# Shaping a nanobody against a pyridoxamine 5'-phosphate oxidase domain protein

The target, a pyridoxamine 5'-phosphate oxidase N-terminal domain-containing protein from Actinomycetes: MGPVTTEFDRVSSAKYVLLTTFRKDGTPVATPLWAAADGDRLLMWTVTDSYKVKRIRRNPEVTVAACDARGKPKGPEVPARAVILDAADTDHTRDVIARKYGILGWLTMKGSLLRRGKTGTIGLAVTADDRRG

The starting binder, a nanobody: EVQLVESGGGLVQPGGSLTLSCAASGFTILIFHMAWYRQAPGKKRELVAGIDVFGNTRYADSVKGRFTISRDNAKNSVYLQMNSLRAEDTAVYYCAANDVPDFDEIDLFDYWGQGTLVTVSS

The two are predicted to dock like this:
Amino acid sequence: MGPVTTEFDRVSSAKYVLLTTFRKDGTPVATPLWAAADGDRLLMWTVTDSYKVKRIRRNPEVTVAACDARGKPKGPEVPARAVILDAADTDHTRDVIARKYGILGWLTMKGSLLRRGKTGTIGLAVTADDRRG
Amino acid sequence: EVQLVESGGGLVQPGGSLTLSCAASGFTILIFHMAWYRQAPGKKRELVAGIDVFGNTRYADSVKGRFTISRDNAKNSVYLQMNSLRAEDTAVYYCAANDVPDFDEIDLFDYWGQGTLVTVSS
């Protein structure tokens, strides 16, 4: 396992992860998100019609760092790639994240499904980007 | 019907304190992430403080150490304690609710109050 993969594994085990996406002009935008490890992937859950999803569609090169719930970094940024998931993998992402964040996480997730429908939120899969490290 | 109603705004001198309250009706805040935003004239609405369903808090850098967000799920209410107020804190303050844990994208908040004016002046 290489150094980028080892640091990625540390980020994947954190309760909150700071995802950094980039605007067209290269400006970084950091967002703390709920995230859960799933094999060699880090799964995240967000709103389909969000700016971070638009940024990833244009540029899947991202960074991740462990953070607290306030978004304060707890370690170095790790280069990664983000993929927007299809409906089945998004359903799987909801299940994995709900298991990590307990009963309130599950209830929040179910409430979001009732209000937004299955397509109003979407999963992201983030993997280490060994090409950059 | 869903409502968020802010109260507690007013005129205060620099260095003073205010407590803002936000009462929710028509839904329970238990499963919602709650936030305070503010908007000064001619400026964009900006995040002041957020509190997630677990009670974890988040603050804009400009207010850290001076403001405290809290929630009382039994009273279905959220509070913002503002201390050491400055002229720059003058703004309309809005309570907001979101069922996805993302405080950085204002368009993701579905429920908003009407706002309460805080004026800090000598």

The site combined a hydrophobic patch, including target Trp34, Trp45 and Leu104, with basic residues such as target Lys52, Arg115 and Arg116. All three binding loops, CDR1 to CDR3, reached it. Every structure and binding outcome here was computed, not measured.

Numbering runs sequentially along each chain rather than by an antibody scheme, and residues are the binder's unless marked as the target's. Each variant was built on, and compared with, the best design so far.

## CDR1 and the middle of CDR3

Per the model, binding after the swap of phenylalanine 32 to tyrosine moved neither up nor down. Phe32 in CDR1 had rested against target Arg115. Tyr32 only grazed it, and Asp99 stopped packing there too. The added hydroxyl found no partner, and phenylalanine stayed.

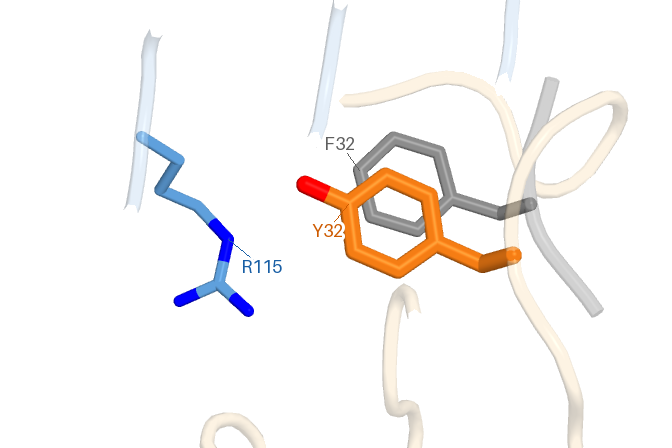
Phenylalanine 32 to tyrosine beside target Arg115, with the old side chain gray, the new one orange and the target blue. These views use one predicted model apiece and draw its polar contacts as dashes; the description keeps to bonds found in a majority of the models.

With aspartate 104 to tyrosine in place, predicted binding rose, and the swap was kept. Both side chains merely brushed the target around its Pro32, so direct contacts did not explain the gain. Nearby in CDR3, Glu105 traded hydrogen bonds to the backbone of target Tyr51 and Lys52 for contact with target Thr31, while Asp107 bonded to the target Tyr51 backbone.

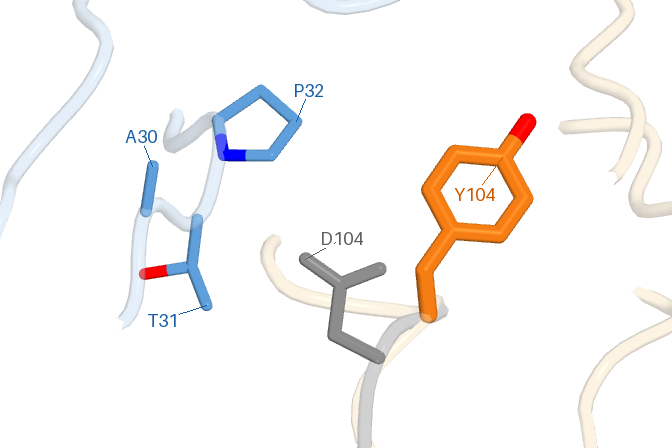
Aspartate 104 to tyrosine, with target Ala30, Thr31 and Pro32.

## The hydrophobic patch and its rim

The variant pairing arginine 58 to tyrosine with valine 100 to leucine was a predicted regression and was dropped. Tyr58 in CDR2 settled against target Arg70, but Leu100 in CDR3 lost valine's contact with target Trp45, and Glu105 lost a salt bridge to target Arg55. Leucine's longer shape may have fitted poorly, though neither swap was tested alone.

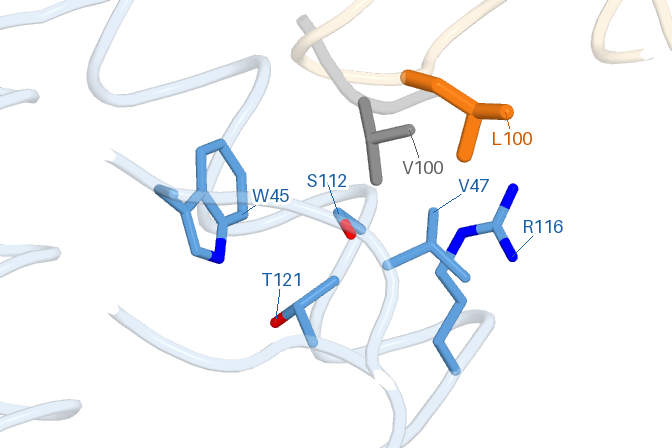
Valine 100 to leucine, with target Trp45, Val47 and Arg116.

After phenylalanine 54 to aspartate and aspartate 107 to tyrosine, modelled binding moved sharply downward. Phe54 in CDR2 had lain against target Trp34, Tyr101 and Leu104, and Asp107 had bonded to the target Tyr51 backbone. The variant could not be placed reliably and was discarded. Putting a charge on a hydrophobic patch was one plausible cause.

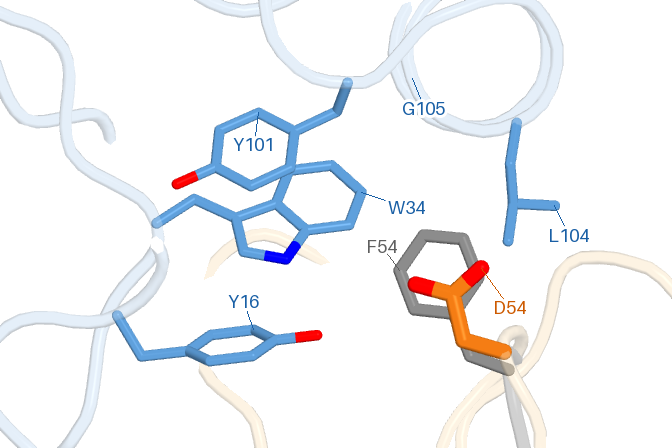
Phenylalanine 54 to aspartate, with target Trp34, Tyr101 and Leu104.

With isoleucine 31 to leucine and phenylalanine 32 to methionine in place, predicted binding stayed level. Leu31 still touched target Leu107, though its backbone hydrogen bond to target Thr108 was gone, and Met32 had no lasting partner. CDR1 seemed tolerant of these nonpolar replacements, but neither was adopted.

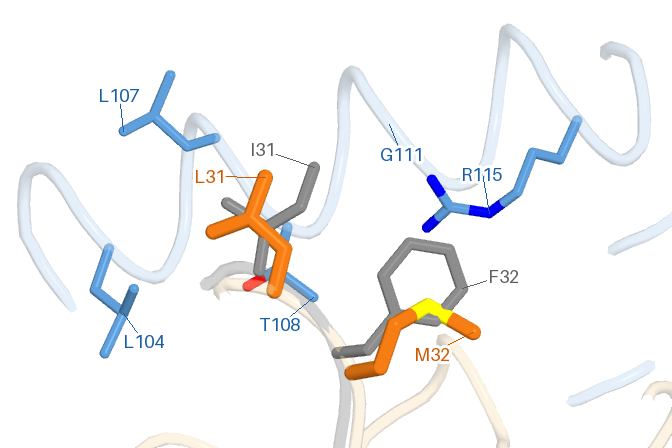
Isoleucine 31 to leucine and phenylalanine 32 to methionine, with target Leu107, Thr108 and Arg115.

## CDR3 and CDR1 along the target's helices

Aspartate 99 to glutamine, together with proline 101 to aspartate, was a predicted improvement, and both were carried forward. Position 99 gave up salt bridges to target Arg115 and Arg116, instead lying along target Thr108, Gly111 and Ser112 and bonding to that serine's backbone. Asp101 lost proline's contact with target Trp45 but hydrogen-bonded to the target Trp34 backbone, which proline's side chain cannot do. Either new bond may have helped.

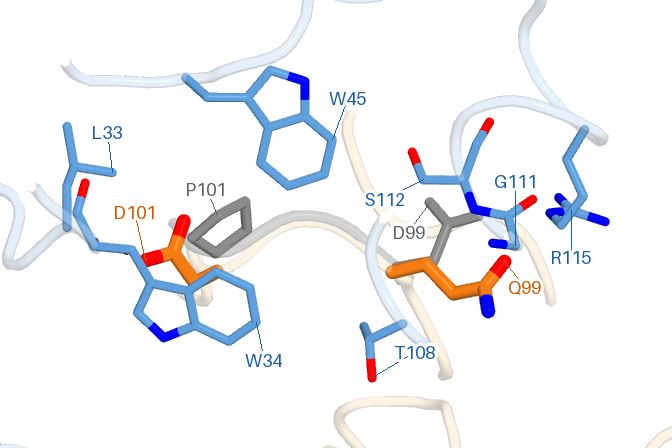
Aspartate 99 to glutamine and proline 101 to aspartate, with target Trp34, Trp45, Ser112 and Arg115.

In the model, glutamine 99 to glycine with glutamate 105 to aspartate sent binding steeply downward, so the pair was rejected. Glycine had no side chain to lay along the helix and offered only a backbone bond to target Arg115. The shorter Asp105 lost salt bridges to target Lys52 and Arg55, along with glutamate's by then restored bonds to the target backbone.

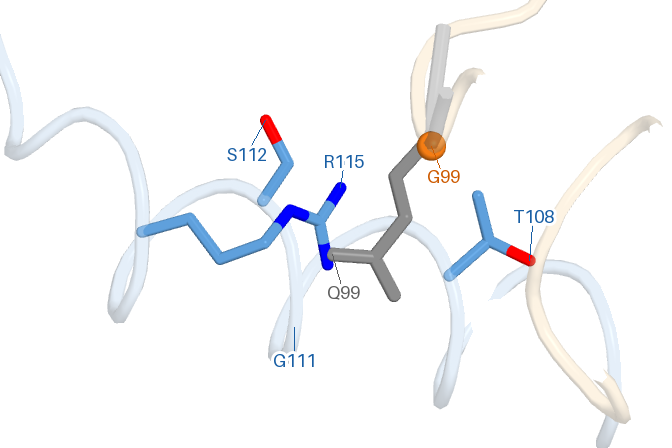
Glutamine 99 to glycine, with target Thr108, Gly111, Ser112 and Arg115.

With phenylalanine 32 to glutamine in place, predicted binding held steady, and the swap was not kept. Gln32 made no persistent contact, while Asp110 gained a backbone hydrogen bond to target Arg115. The ring's contact with that arginine appeared dispensable.

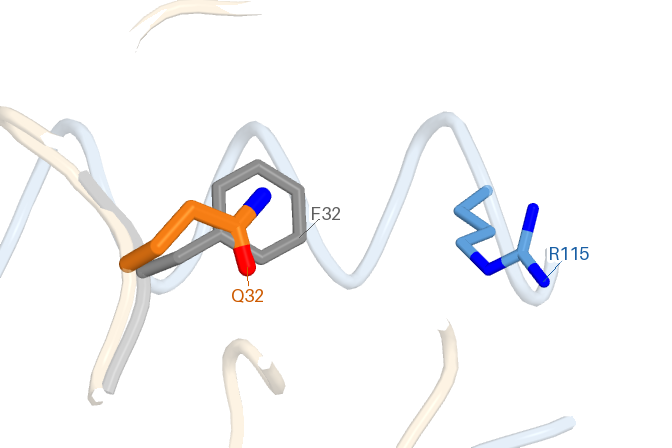
Phenylalanine 32 to glutamine, with target Arg115.

The variant combining phenylalanine 32 to aspartate and aspartate 107 to valine was a large predicted regression and was set aside. Phe32 had leaned on target Arg115, and Asp107 by now only skimmed target Tyr51. No dependable bound arrangement emerged, and those modest contacts did not explain so large a loss.

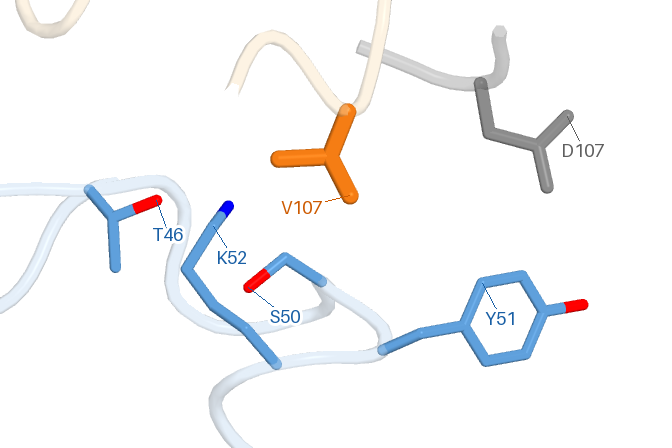
Aspartate 107 to valine, overlaid on the earlier design's pose, with target Ser50, Tyr51 and Lys52.

Computed binding after isoleucine 31 to phenylalanine and aspartate 110 to tryptophan moved far downward, and neither was retained. Ile31 had touched target Leu107, while Asp110 had formed salt bridges with target Arg115 and Arg116. The variant's placement was uncertain, leaving added bulk and lost charge pairing as possible explanations.

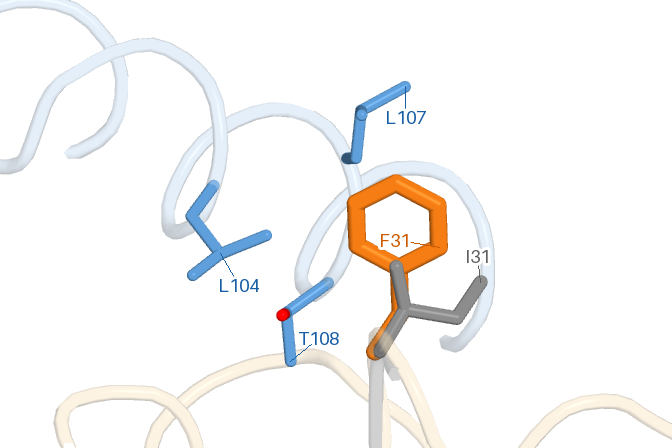
Isoleucine 31 to phenylalanine, overlaid on the earlier design's pose, with target Leu104, Leu107 and Thr108.

With valine 100 to isoleucine and aspartate 101 to proline in place, predicted binding fell, and both were dropped. Like leucine before it, Ile100 touched target Val47 and Arg116 but missed target Trp45. The restored proline reached that tryptophan but gave up the bond to the target Trp34 backbone. Either loss could have mattered.

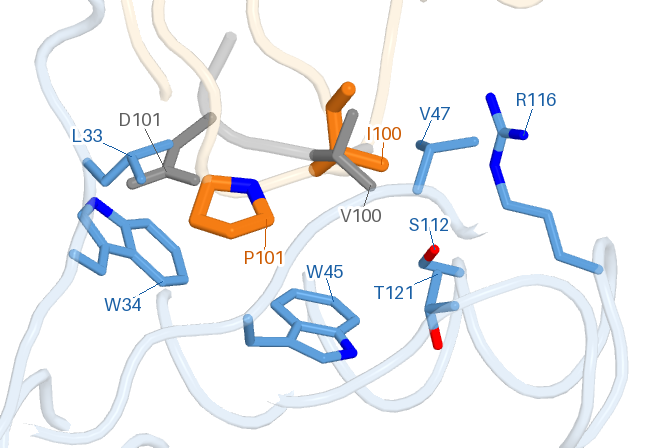
Valine 100 to isoleucine and aspartate 101 to proline, with target Trp34, Trp45, Val47 and Arg116.

## CDR2 near target Tyr16

Valine 53 to isoleucine, joined by asparagine 56 to aspartate, was a predicted improvement and became the best design so far. The larger Ile53 kept contact with target Leu104 and also reached target Trp34. Asp56 stayed against target Ala69 and added a salt bridge to target Lys15 and a hydrogen bond to target Tyr16, which Asp52 now bonded as well. Fuller packing and charge pairing may both have contributed.

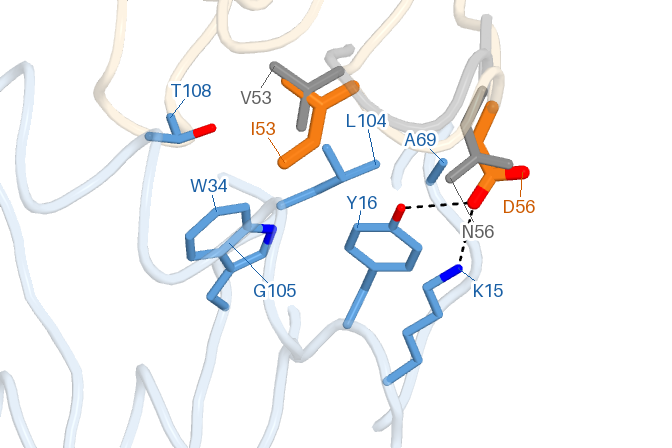
Valine 53 to isoleucine and asparagine 56 to aspartate, with target Lys15, Tyr16, Trp34 and Leu104.

## CDR3 around target Val47 and Lys52

Per the model, binding after glutamate 105 to aspartate moved downward, so glutamate stayed. Glu105 had hydrogen-bonded to the backbone of target Tyr51 and Lys52 and formed a salt bridge with that lysine. Asp105 hardly reached the target. Because the charge was unchanged, this lone swap pointed to side-chain length.

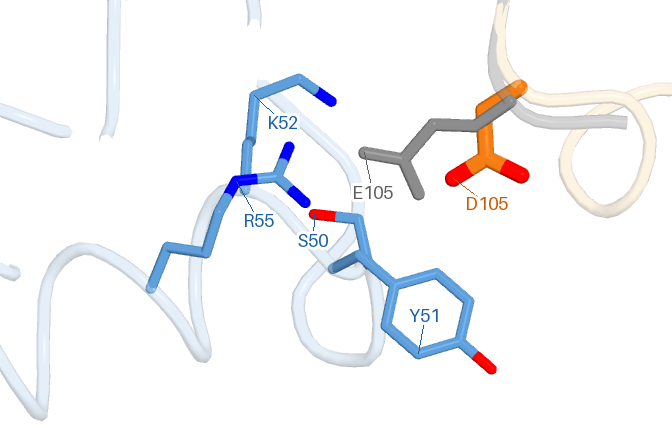
Glutamate 105 to aspartate, with target Ser50, Tyr51, Lys52 and Arg55.

With glutamine 99 to isoleucine and leucine 108 to arginine in place, predicted binding fell sharply, and the variant was discarded. Ile99 preserved the packing along the helix but lost glutamine's hydrogen bonds to target Ser112 and Arg115. Arg108 still touched target Val47 and gained a bond to the target Asp49 backbone, but sat near target Lys54, where the like charges probably repelled.

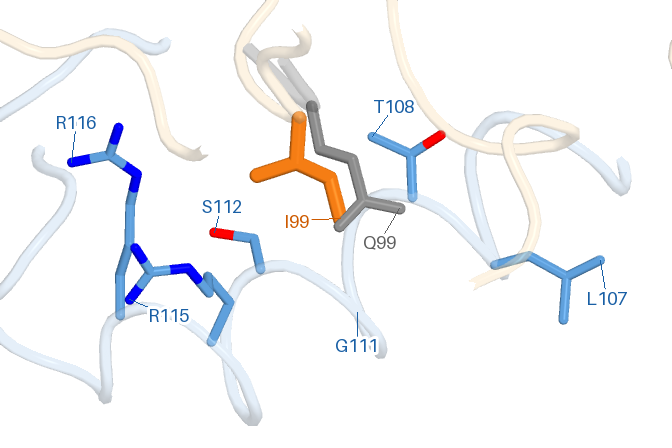
Glutamine 99 to isoleucine, with target Thr108, Gly111, Ser112 and Arg115.

Glutamate 105 to serine was a large predicted regression and was rejected. Short and uncharged, Ser105 made only glancing contact with target Lys52, without glutamate's salt bridge or hydrogen bonds. Its loss exceeded aspartate's, suggesting that charge mattered as well as reach.

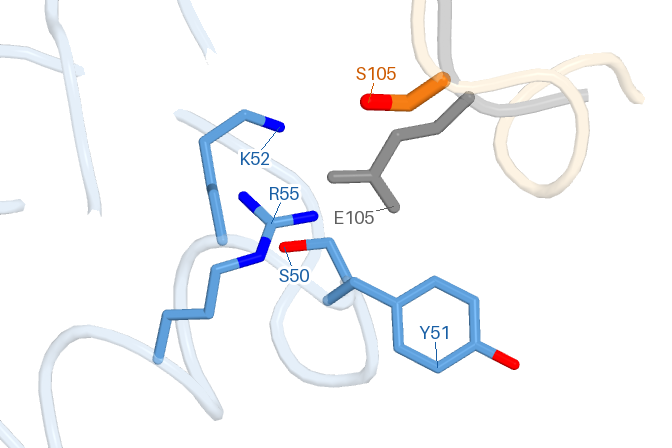
Glutamate 105 to serine, with target Ser50, Tyr51, Lys52 and Arg55.

After arginine 58 to leucine and valine 100 to tryptophan, modelled binding moved far downward, and neither was kept. Leu58 lost arginine's hydrogen bond to the target Ala69 backbone. Trp100 retained target Trp45 and Val47 and added target Thr121, yet His33 came away from target Trp34. The bulky ring may have shifted the binder, though the two swaps' effects could not be separated.

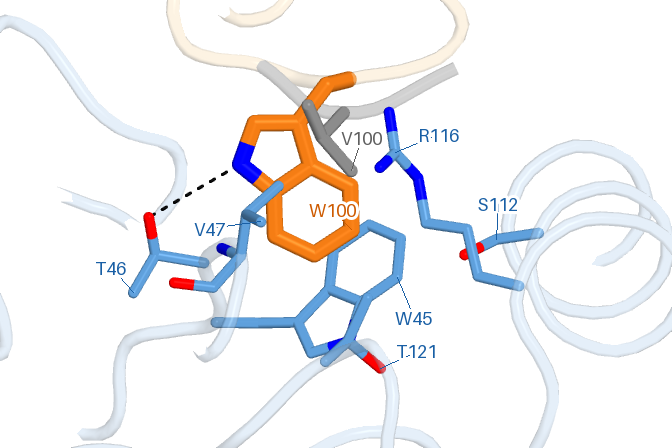
Valine 100 to tryptophan, with target Trp45, Val47 and Thr121.

With aspartate 102 to phenylalanine and aspartate 110 to alanine in place, predicted binding dropped steeply, and both aspartates stayed. Phe102 spread across target Tyr16, Pro32, Leu33 and Trp34 but surrendered the salt bridge to target Lys52. Ala110 lost those to target Arg115 and Arg116. The new hydrophobic contact apparently could not replace the charge pairs.

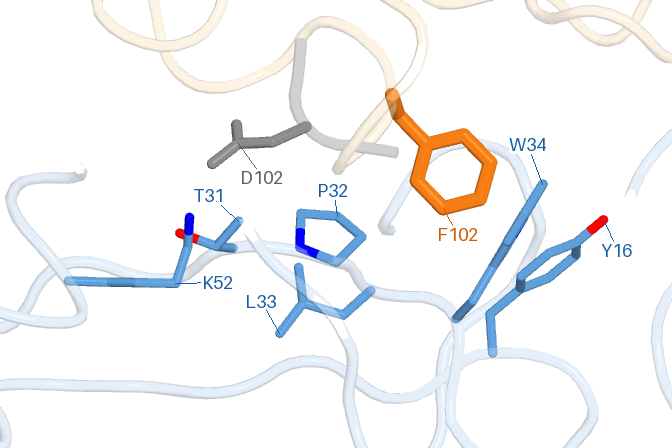
Aspartate 102 to phenylalanine, with target Tyr16, Pro32, Trp34 and Lys52.

## The whole interface

The best design overall carried valine 53 to isoleucine, asparagine 56 to aspartate, aspartate 99 to glutamine, proline 101 to aspartate and aspartate 104 to tyrosine. It was predicted to bind far better than the starting nanobody, with moderate confidence in the modelled interface.

Its sequence: EVQLVESGGGLVQPGGSLTLSCAASGFTILIFHMAWYRQAPGKKRELVAGIDIFGDTRYADSVKGRFTISRDNAKNSVYLQMNSLRAEDTAVYYCAANQVDDFYEIDLFDYWGQGTLVTVSS

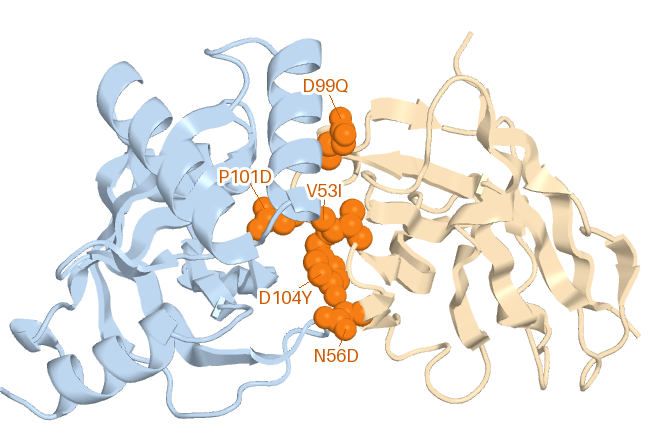
The final complex, with the target pale blue, the binder pale orange and the side chains that differ from the start as orange spheres.

The predictions favored acidic side chains facing this target's basic residues. The clearest case was Glu105, which seemed to need both its length and its charge at target Lys52. Paired swaps gave less direct support to Asp56 at target Lys15, Asp102 at target Lys52, and Asp110 at target Arg115 and Arg116. Polar groups able to bond to the target's backbone, as in Arg58, Gln99 and Asp101, also marked the better designs.

On the hydrophobic patch, the favored designs had nonpolar Ile53, aromatic Phe54 and compact Val100. Tyrosine was preferred to aspartate at 104 for reasons that remained unclear, while position 32 accepted several uncharged side chains without gain.

The predictions argued most directly against shortening Glu105. With the caution owed to paired swaps, they also argued against enlarging Val100, putting a charge at 54, removing the hydrogen-bonding side chain at 99, placing a positive charge at 108, or giving up the acids at 102 and 110.